# Reshaping a minibinder against a DUF86 domain-containing protein

The target, a DUF86 domain-containing protein from Pseudomonadota: MPPKGILRARAYVEHILAAAERIRLYTARLSEDEFRASSMTQDAVIRNLEVIGEACRNILRHHPDFAAAHPDIPWRSPYEMRNALAHAYFAVDLATTWQTIQTDLPAFAALVSALLPEPP

The starting minibinder, 69 residues long: DDDDDSSQEALERLMEMFGEYLARMSDKYAIRFVAALHREFSKSGFTKNQEKFYEHLLNKLVERLKAKQ

Folding the sequences together gives this model.
């Protein structure tokens, strides 16, 4: 039987991981120069970074007990990173975006994926 | 809103931040996190920065686990 509430918080975690994986796939065969030359790829990446930030915000807003149970996860970091990456309102800082998706994002994804029990 | 011009400053900041997170984790979670970190970076082929970041955290994990022997 599916547990309610816990599934909803876990669903946001899975949305974060899925969005991070989409960014990895979209950029897997690109150099930084190729990323900078592709506005379609840039838009897709920015959109998925917004998905991640919104999911973290929703965890903080709608599942505060779940967030409090995991104080070693910086739920506010992608939310604050989203503010830096909300360069979509002005001009996208592509160098910062590229650095973020190459290291920051996979490291955060590792933190979040470690919440989910690994199958034996 | 920083004036960094290199991935090296971003990497050092990340290493410090994640080192602090690791220090507060249970052993079980820390092991799972470092394993997940290796898995995530393996997907990309381990860039130079990812390798430095991973080695930093792995060394911290190993040191903390050895301290419990």
């Amino acid at each position: 039987m599916p547990p309610k509430g816990i599934l909803r918080a876990r669903a946001y975690v899975e949305h974060i991981l899925a969005a991070a994986e989409r960014i990895r796939l979209y950029t897997a065969r690109l150099s930084e120069d190729e990323f900078r030359a592709s506005s379609m790829t840039q838009d897709a990446v920015i959109r998925n970074l917004e998905v991640i930030g919104e999911a973290c915000r929703n965890i903080l807003r709608h599942h505060p007990d779940f967030a409090a149970a995991h104080p070693d996860i910086p739920w506010r970091s992608p939310y604050e990173m989203r503010n830096a990456l909300a360069h979509a309102y002005f001009a996208v800082d592509l160098a910062t975006t590229w650095q973020t998706i190459q290291t920051d994002l996979p490291a955060f994804a590792a933190l979040v994926s470690a919440l989910l029990p690994e199958p034996p | 809103d920083d004036d960094d011009d290199s991935s090296q400053e971003a990497l050092e900041r990340l290493m410090e931040m994640f080192g602090e997170y690791l220090a507060r984790m249970s052993d079980k979670y820390a092991i799972r996190f470092v394993a997940a970190l290796h898995r995530e970076f393996s997907k990309s082929g381990f860039t130079k920065n990812q390798e430095k970041f991973y080695e930093h955290l792995l060394n911290k994990l190993v040191e903390r686990l050895k301290a419990k022997q």

The site centered on a hydrophobic stretch of target helix formed by Pro106, Ala107, Ala110, Leu111 and Ala114. Around it lay the target's Thr103 and Asp104, a loop carrying Asp72 and Pro74, and another helix bearing Glu21 and Arg24. The three-helix binder met this surface mainly with its first two helices.

All structures and effects on binding described here were predicted by computation, not measured. Each candidate was made from the best design so far, the incumbent, and compared with it.

## Phe18 to leucine

The first candidate had leucine in place of Phe18, which rested against the target's Ala107 and Leu111. This seemed to diminish predicted affinity, and phenylalanine stayed. The variant could not be placed reliably, but leucine probably covered the patch less fully than the ring.

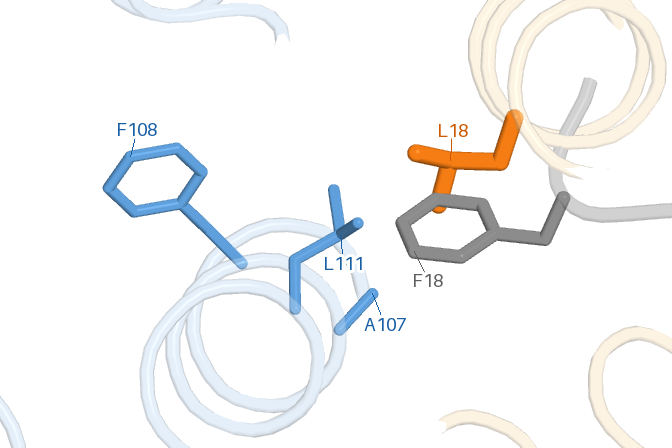
Leucine (orange) in place of Phe18 (gray), with target Ala107, Phe108 and Leu111 (blue). These views use one predicted model apiece and draw its polar contacts as dashes; the text counts only contacts that most of the models share.

## Ser44 to aspartate

Next came aspartate in place of Ser44, a loop residue without lasting target contact. Following this substitution, the target was predicted to be bound better, and the candidate became the incumbent. Asp44 formed a salt bridge with target Arg24, the likely source of the gain.

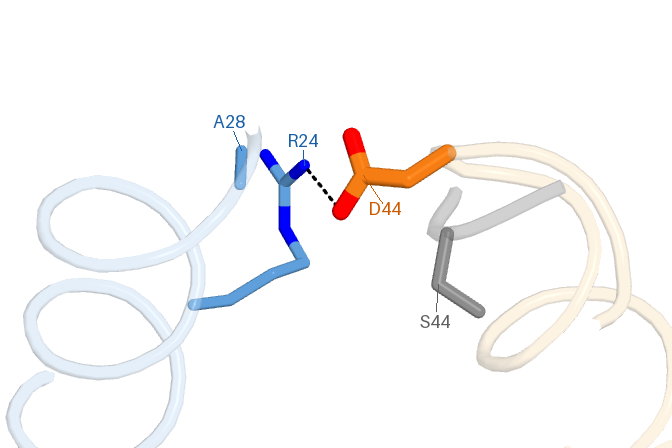
Aspartate in place of Ser44, with target Arg24 and Ala28.

## Arg32 to valine

Valine went in place of Arg32, which reached from the second helix to touch target Ala114 and hydrogen-bond to its backbone. This rendered the binder far less potent in the prediction, and it was dropped. No dependable binding geometry emerged; valine's side chain, short and nonpolar, could not have supplied that bond.

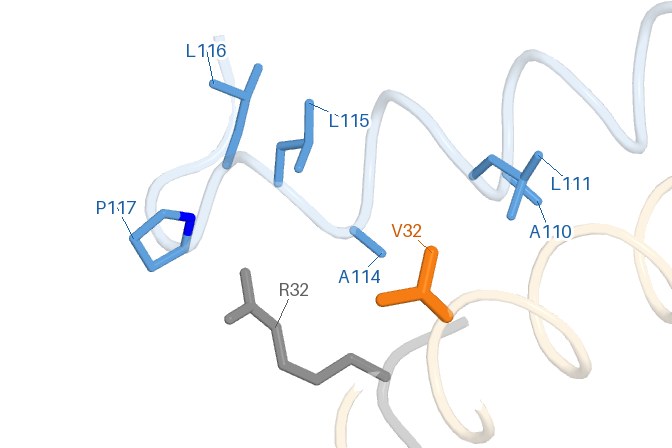
Valine in place of Arg32, overlaid on the earlier pose near target Ala114 and Leu115.

## Arg24 to tyrosine

This candidate had tyrosine in place of the binder's own Arg24, a first-helix residue that grazed target Asp72. In predicted binding it was far inferior, so arginine remained. Its placement was uncertain, and so slight an original contact hardly explained the loss.

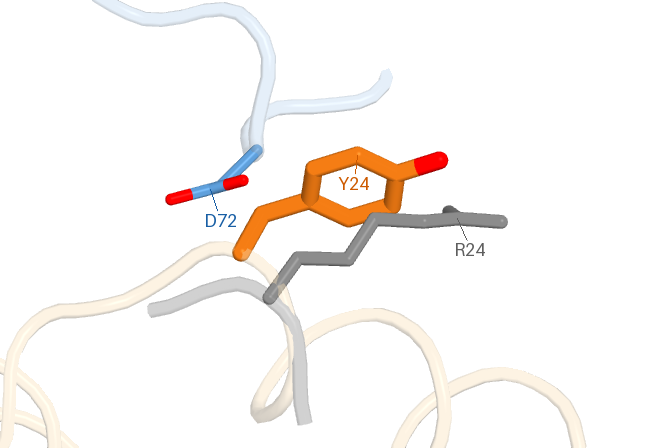
Tyrosine in place of binder Arg24, overlaid on the earlier pose near target Asp72.

## Asp44 to arginine

Arginine went in place of Asp44, the salt-bridge partner of target Arg24. The computed outcome was strongly negative, and aspartate was retained. The complex was poorly defined, but attraction had presumably given way to repulsion between arginines.

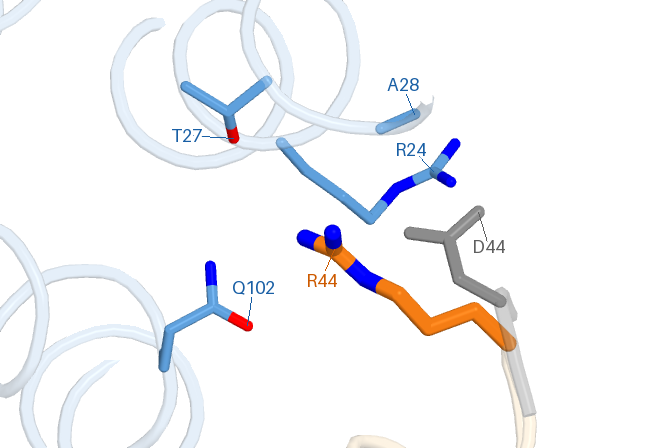
Arginine in place of Asp44, with target Arg24, Thr27, Ala28 and Gln102.

## Arg32 to histidine

Histidine was tried in place of Arg32, the contact to target Ala114. It left the modelled hold much looser and was discarded. With no trustworthy pose, the reason remained a guess: histidine can donate a hydrogen bond but, like valine, lacks arginine's reach and dependable charge.

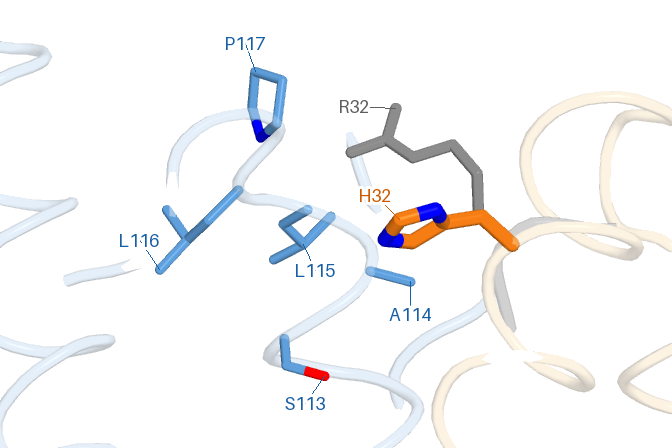
Histidine in place of Arg32, overlaid on the earlier pose near target Ala114 and Leu115.

## Lys43 to threonine

Threonine went in place of Lys43, a second-helix residue that paired with target Glu21 while lying against the like-charged target Arg24. Predicted affinity appeared to fall, so lysine stayed. The new contacts could not be established, but losing the salt bridge may have outweighed any relief from repulsion.

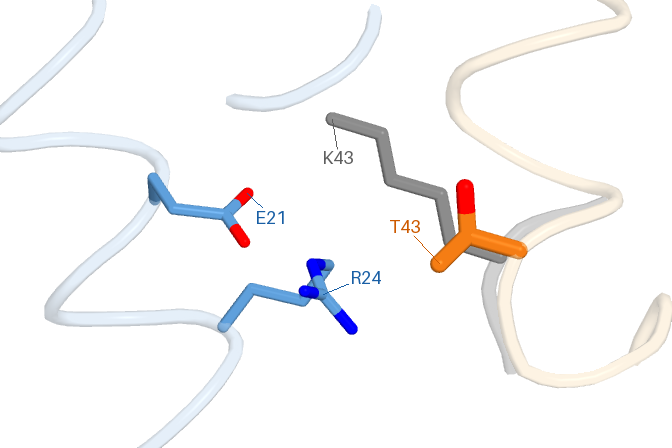
Threonine in place of Lys43, with target Glu21 and Arg24.

## Tyr21 to serine, Tyr29 to arginine, Phe53 to leucine

Each helix received a substitution: serine in place of Tyr21, arginine in place of Tyr29 and leucine in place of Phe53. Tyr21 had touched target Pro74, and Phe53 target Thr103 and Ala107. Tyr29 had lain against target Ala114 and Leu115, hydrogen-bonding to the Leu111 backbone. Following these changes, the target was expected to be bound far better, and all three were carried forward.

Ser21 hydrogen-bonded to the backbone of target Asp72, while Arg29 formed a salt bridge with its side chain and kept the Leu111 bond. Leu53 only brushed its predecessor's partners. The binder's Met17 and Arg24 also settled against target Pro74 and Asp72, respectively. Closer engagement of that loop plausibly helped, though no single substitution could be credited.

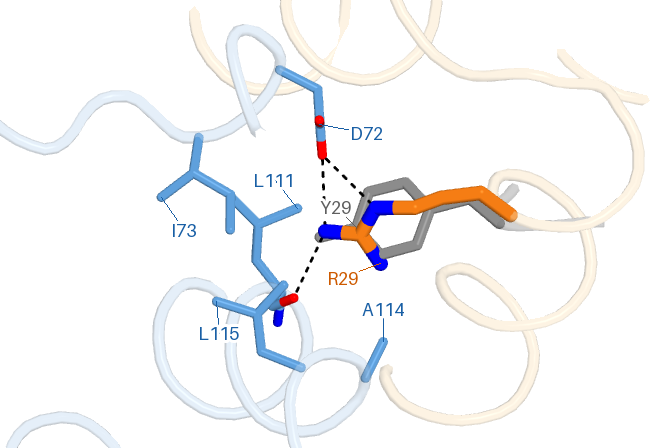
Arginine in place of Tyr29, with target Asp72, Leu111, Ala114 and Leu115.

## Leu14 to serine

Serine went in place of Leu14, which leaned from the first helix onto target Thr103 and Asp104. This rendered the binder far more potent in predicted binding, giving a new incumbent. Ser14 hydrogen-bonded to Asp104, whose carboxylate probably preferred a hydroxyl to a hydrocarbon neighbor. The binder's Phe18, Ser21 and Glu40 also gained contact with target Asp104, Leu111 and Pro106, respectively, suggesting a closer fit.

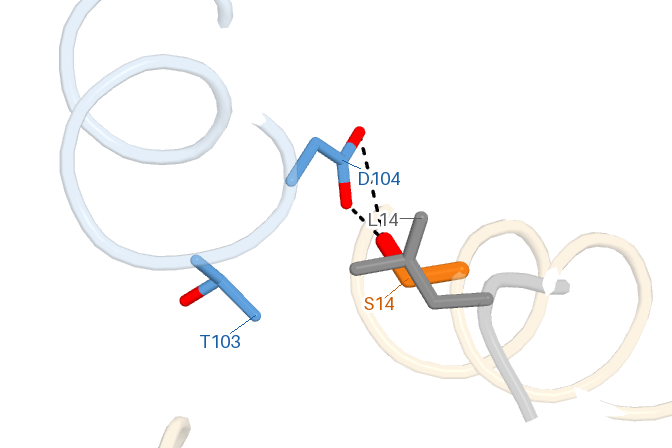
Serine in place of Leu14, with target Thr103 and Asp104.

## Glu9 to arginine

Arginine went in place of Glu9, a first-helix residue with no consistent target partner. In predicted binding, the candidate was roughly on par with the incumbent, which stood. Arg9 found no partner either, so the charge reversal was probably too remote to matter.

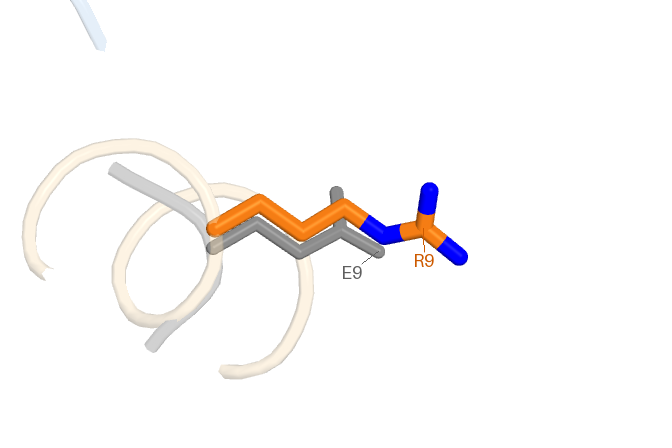
Arginine in place of Glu9, with no target residue close enough to draw.

## Phe18 to glutamine, Arg29 to tyrosine, Asp44 to serine

This candidate had glutamine in place of Phe18, tyrosine in place of Arg29 and serine in place of Asp44. The ring had covered target Asp104, Ala107, Phe108 and Leu111, and the charged residues had paired with target Asp72 and Arg24. The computed outcome was sharply negative, and none was kept. No convincing pose emerged; losing hydrophobic packing and both salt bridges could all have contributed.

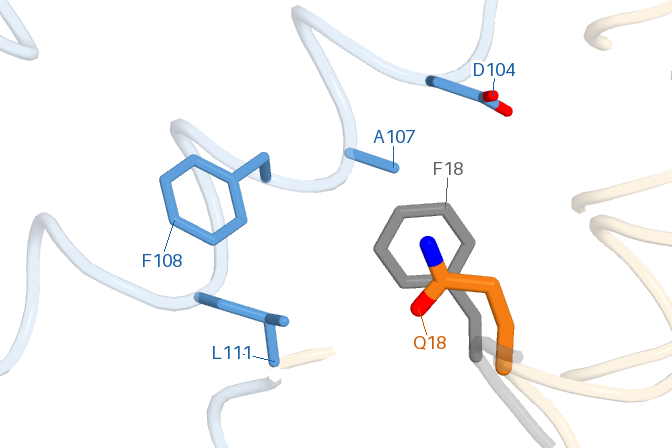
Glutamine in place of Phe18, overlaid on the earlier pose near target Asp104, Ala107, Phe108 and Leu111.

## Met15 to lysine

Lysine went in place of Met15, on the first helix and without stable target contact. It left the predicted hold about as it was and was not adopted. Lys15 also stayed unengaged, and binder Gln50 lost its packing against target Gln102 at little apparent cost.

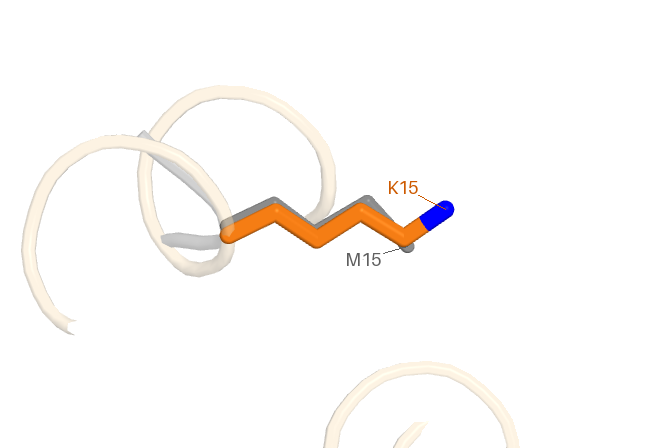
Lysine in place of Met15, with no target residue close enough to draw.

## Arg24 to glutamine, Phe33 to tryptophan, Leu37 to methionine

The binder took glutamine in place of Arg24, tryptophan in place of Phe33 and methionine in place of Leu37. Arg24 had touched target Asp72; from the second helix, Phe33 had covered target Ala110 and Leu111, and Leu37 target Ala107. Together they seemed to diminish predicted affinity and were set aside.

Gln24 and Trp33 added hydrogen bonds to the target backbone at Pro71 and Ala107, and Met37 still met Ala107. However, binder Lys43 lost its salt bridge, and Ser21 and Glu40 lost packing. The bulkier ring may have shifted the binder, though its effect was not isolated.

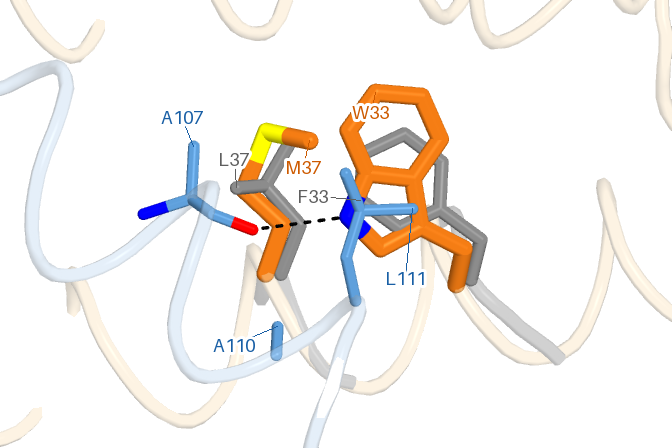
Tryptophan and methionine in place of Phe33 and Leu37, with target Ala107, Ala110 and Leu111.

## Ala10 to leucine, Ser14 to glutamine, Leu53 to tyrosine

Next came leucine in place of Ala10, glutamine in place of Ser14 and tyrosine in place of Leu53, whose respective target partners had been Gln99, Asp104 and Thr103. Afterward the target was predicted to be bound far worse, and the incumbent stood.

Leu10 reached target Thr96, Gln14 hydrogen-bonded to target Thr103 and Asp104, and Tyr53 also bonded to Asp104. Yet binder Glu40 came away from target Pro106 and Ala110, and Ser21 from target Leu111. Three larger side chains perhaps tilted the binder off its seat.

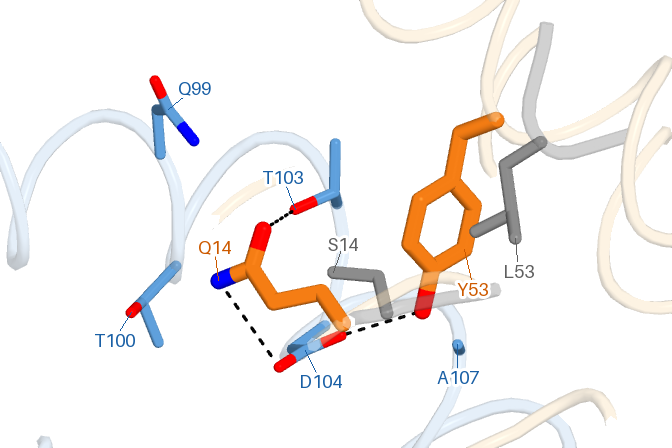
Glutamine and tyrosine in place of Ser14 and Leu53, with target Thr103, Asp104 and Ala107.

## Arg29 to threonine, Glu40 to tryptophan, Asp44 to serine

This candidate had threonine in place of Arg29, tryptophan in place of Glu40 and serine in place of Asp44. Glu40 had rested on target Pro106 and Ala110, while the others bridged to target Asp72 and Arg24. The set rendered the binder much less potent as modelled and was rejected. Trp40 spread onto target Ala20 and Ala109, but Thr29 and Ser44 merely skimmed the charged partners. Extra packing apparently could not replace the salt bridges.

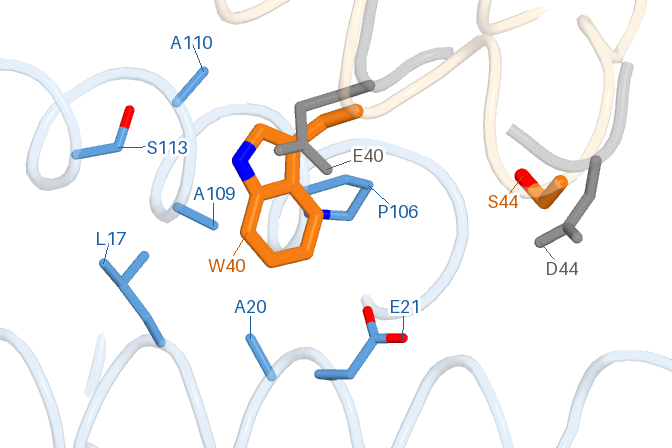
Tryptophan and serine in place of Glu40 and Asp44, with target Ala20, Pro106, Ala109 and Ala110.

## Ser21 to histidine

Histidine went in place of Ser21, which bonded to the target's Asp72 backbone and touched Leu111. In predicted binding this made the binder far inferior, so serine stayed. His21 kept the bond and met target Pro74, but the binder's Met17 and Arg24 lost their contacts with that loop. The ring probably crowded its neighbors away.

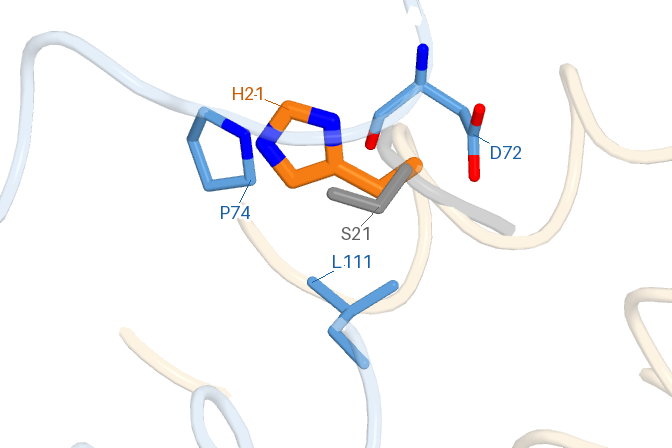
Histidine in place of Ser21, with target Asp72, Pro74 and Leu111.

## Ala10 to isoleucine, Phe18 to leucine, Glu40 to aspartate

Here the binder had isoleucine in place of Ala10, leucine in place of Phe18 and aspartate in place of Glu40. Ala10 had touched target Gln99, and the other two the central hydrophobic stretch. The computed outcome was strongly negative, leaving the incumbent unchanged. Ile10 added target Thr96, but Leu18 missed target Asp104 and Phe108, and Asp40 scarcely reached target Pro106 and Ala110. Shortened side chains plausibly contributed, as the earlier leucine at 18 had suggested.

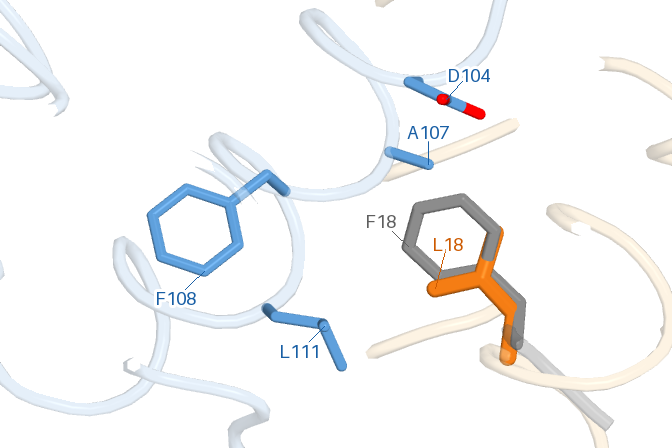
Leucine in place of Phe18, with target Asp104, Ala107, Phe108 and Leu111.

## The design with Ser14, Ser21, Arg29, Asp44 and Leu53

The best design carried these five substitutions and was predicted to bind far better than the start, with a confidently modelled interface.

Its sequence: DDDDDSSQEALERSMEMFGESLARMSDKRAIRFVAALHREFSKDGFTKNQEKLYEHLLNKLVERLKAKQ

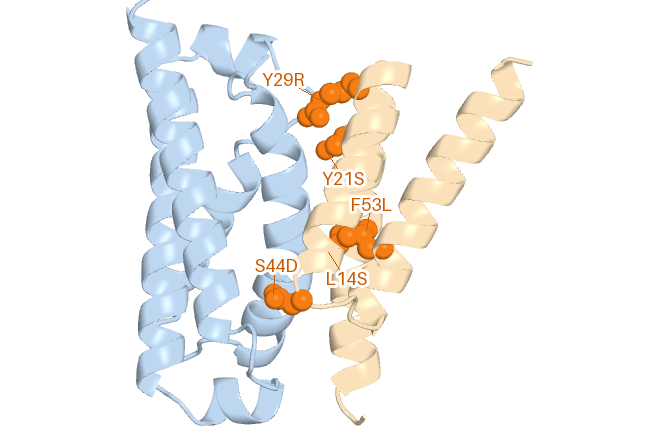
The final complex, with the target pale blue, the binder pale orange and the substituted side chains as orange spheres.

The predictions favored a hydrophobic center, with the binder's Phe18, Phe33, Ala36, Leu37 and Phe41 covering the target helix from Pro106 to Leu111, assisted by the long side chain of Glu40. Around it they favored complementary charges: Arg29 for target Asp72, Lys43 for target Glu21 and Asp44 for target Arg24. At binder positions 14 and 21 they preferred small, hydrogen-bonding serines, facing target Asp104 and the Asp72 backbone.

They disfavored shrinking Phe18, enlarging those serines and breaking the salt bridges. Replacing binder Arg24 or Arg32 was also costly when tried, although Arg32 was absent from the final interface. Positions 9 and 15, away from the target, tolerated new charges. Bulky side chains that added a bond or contact while unseating other residues consistently came with weaker predicted binding.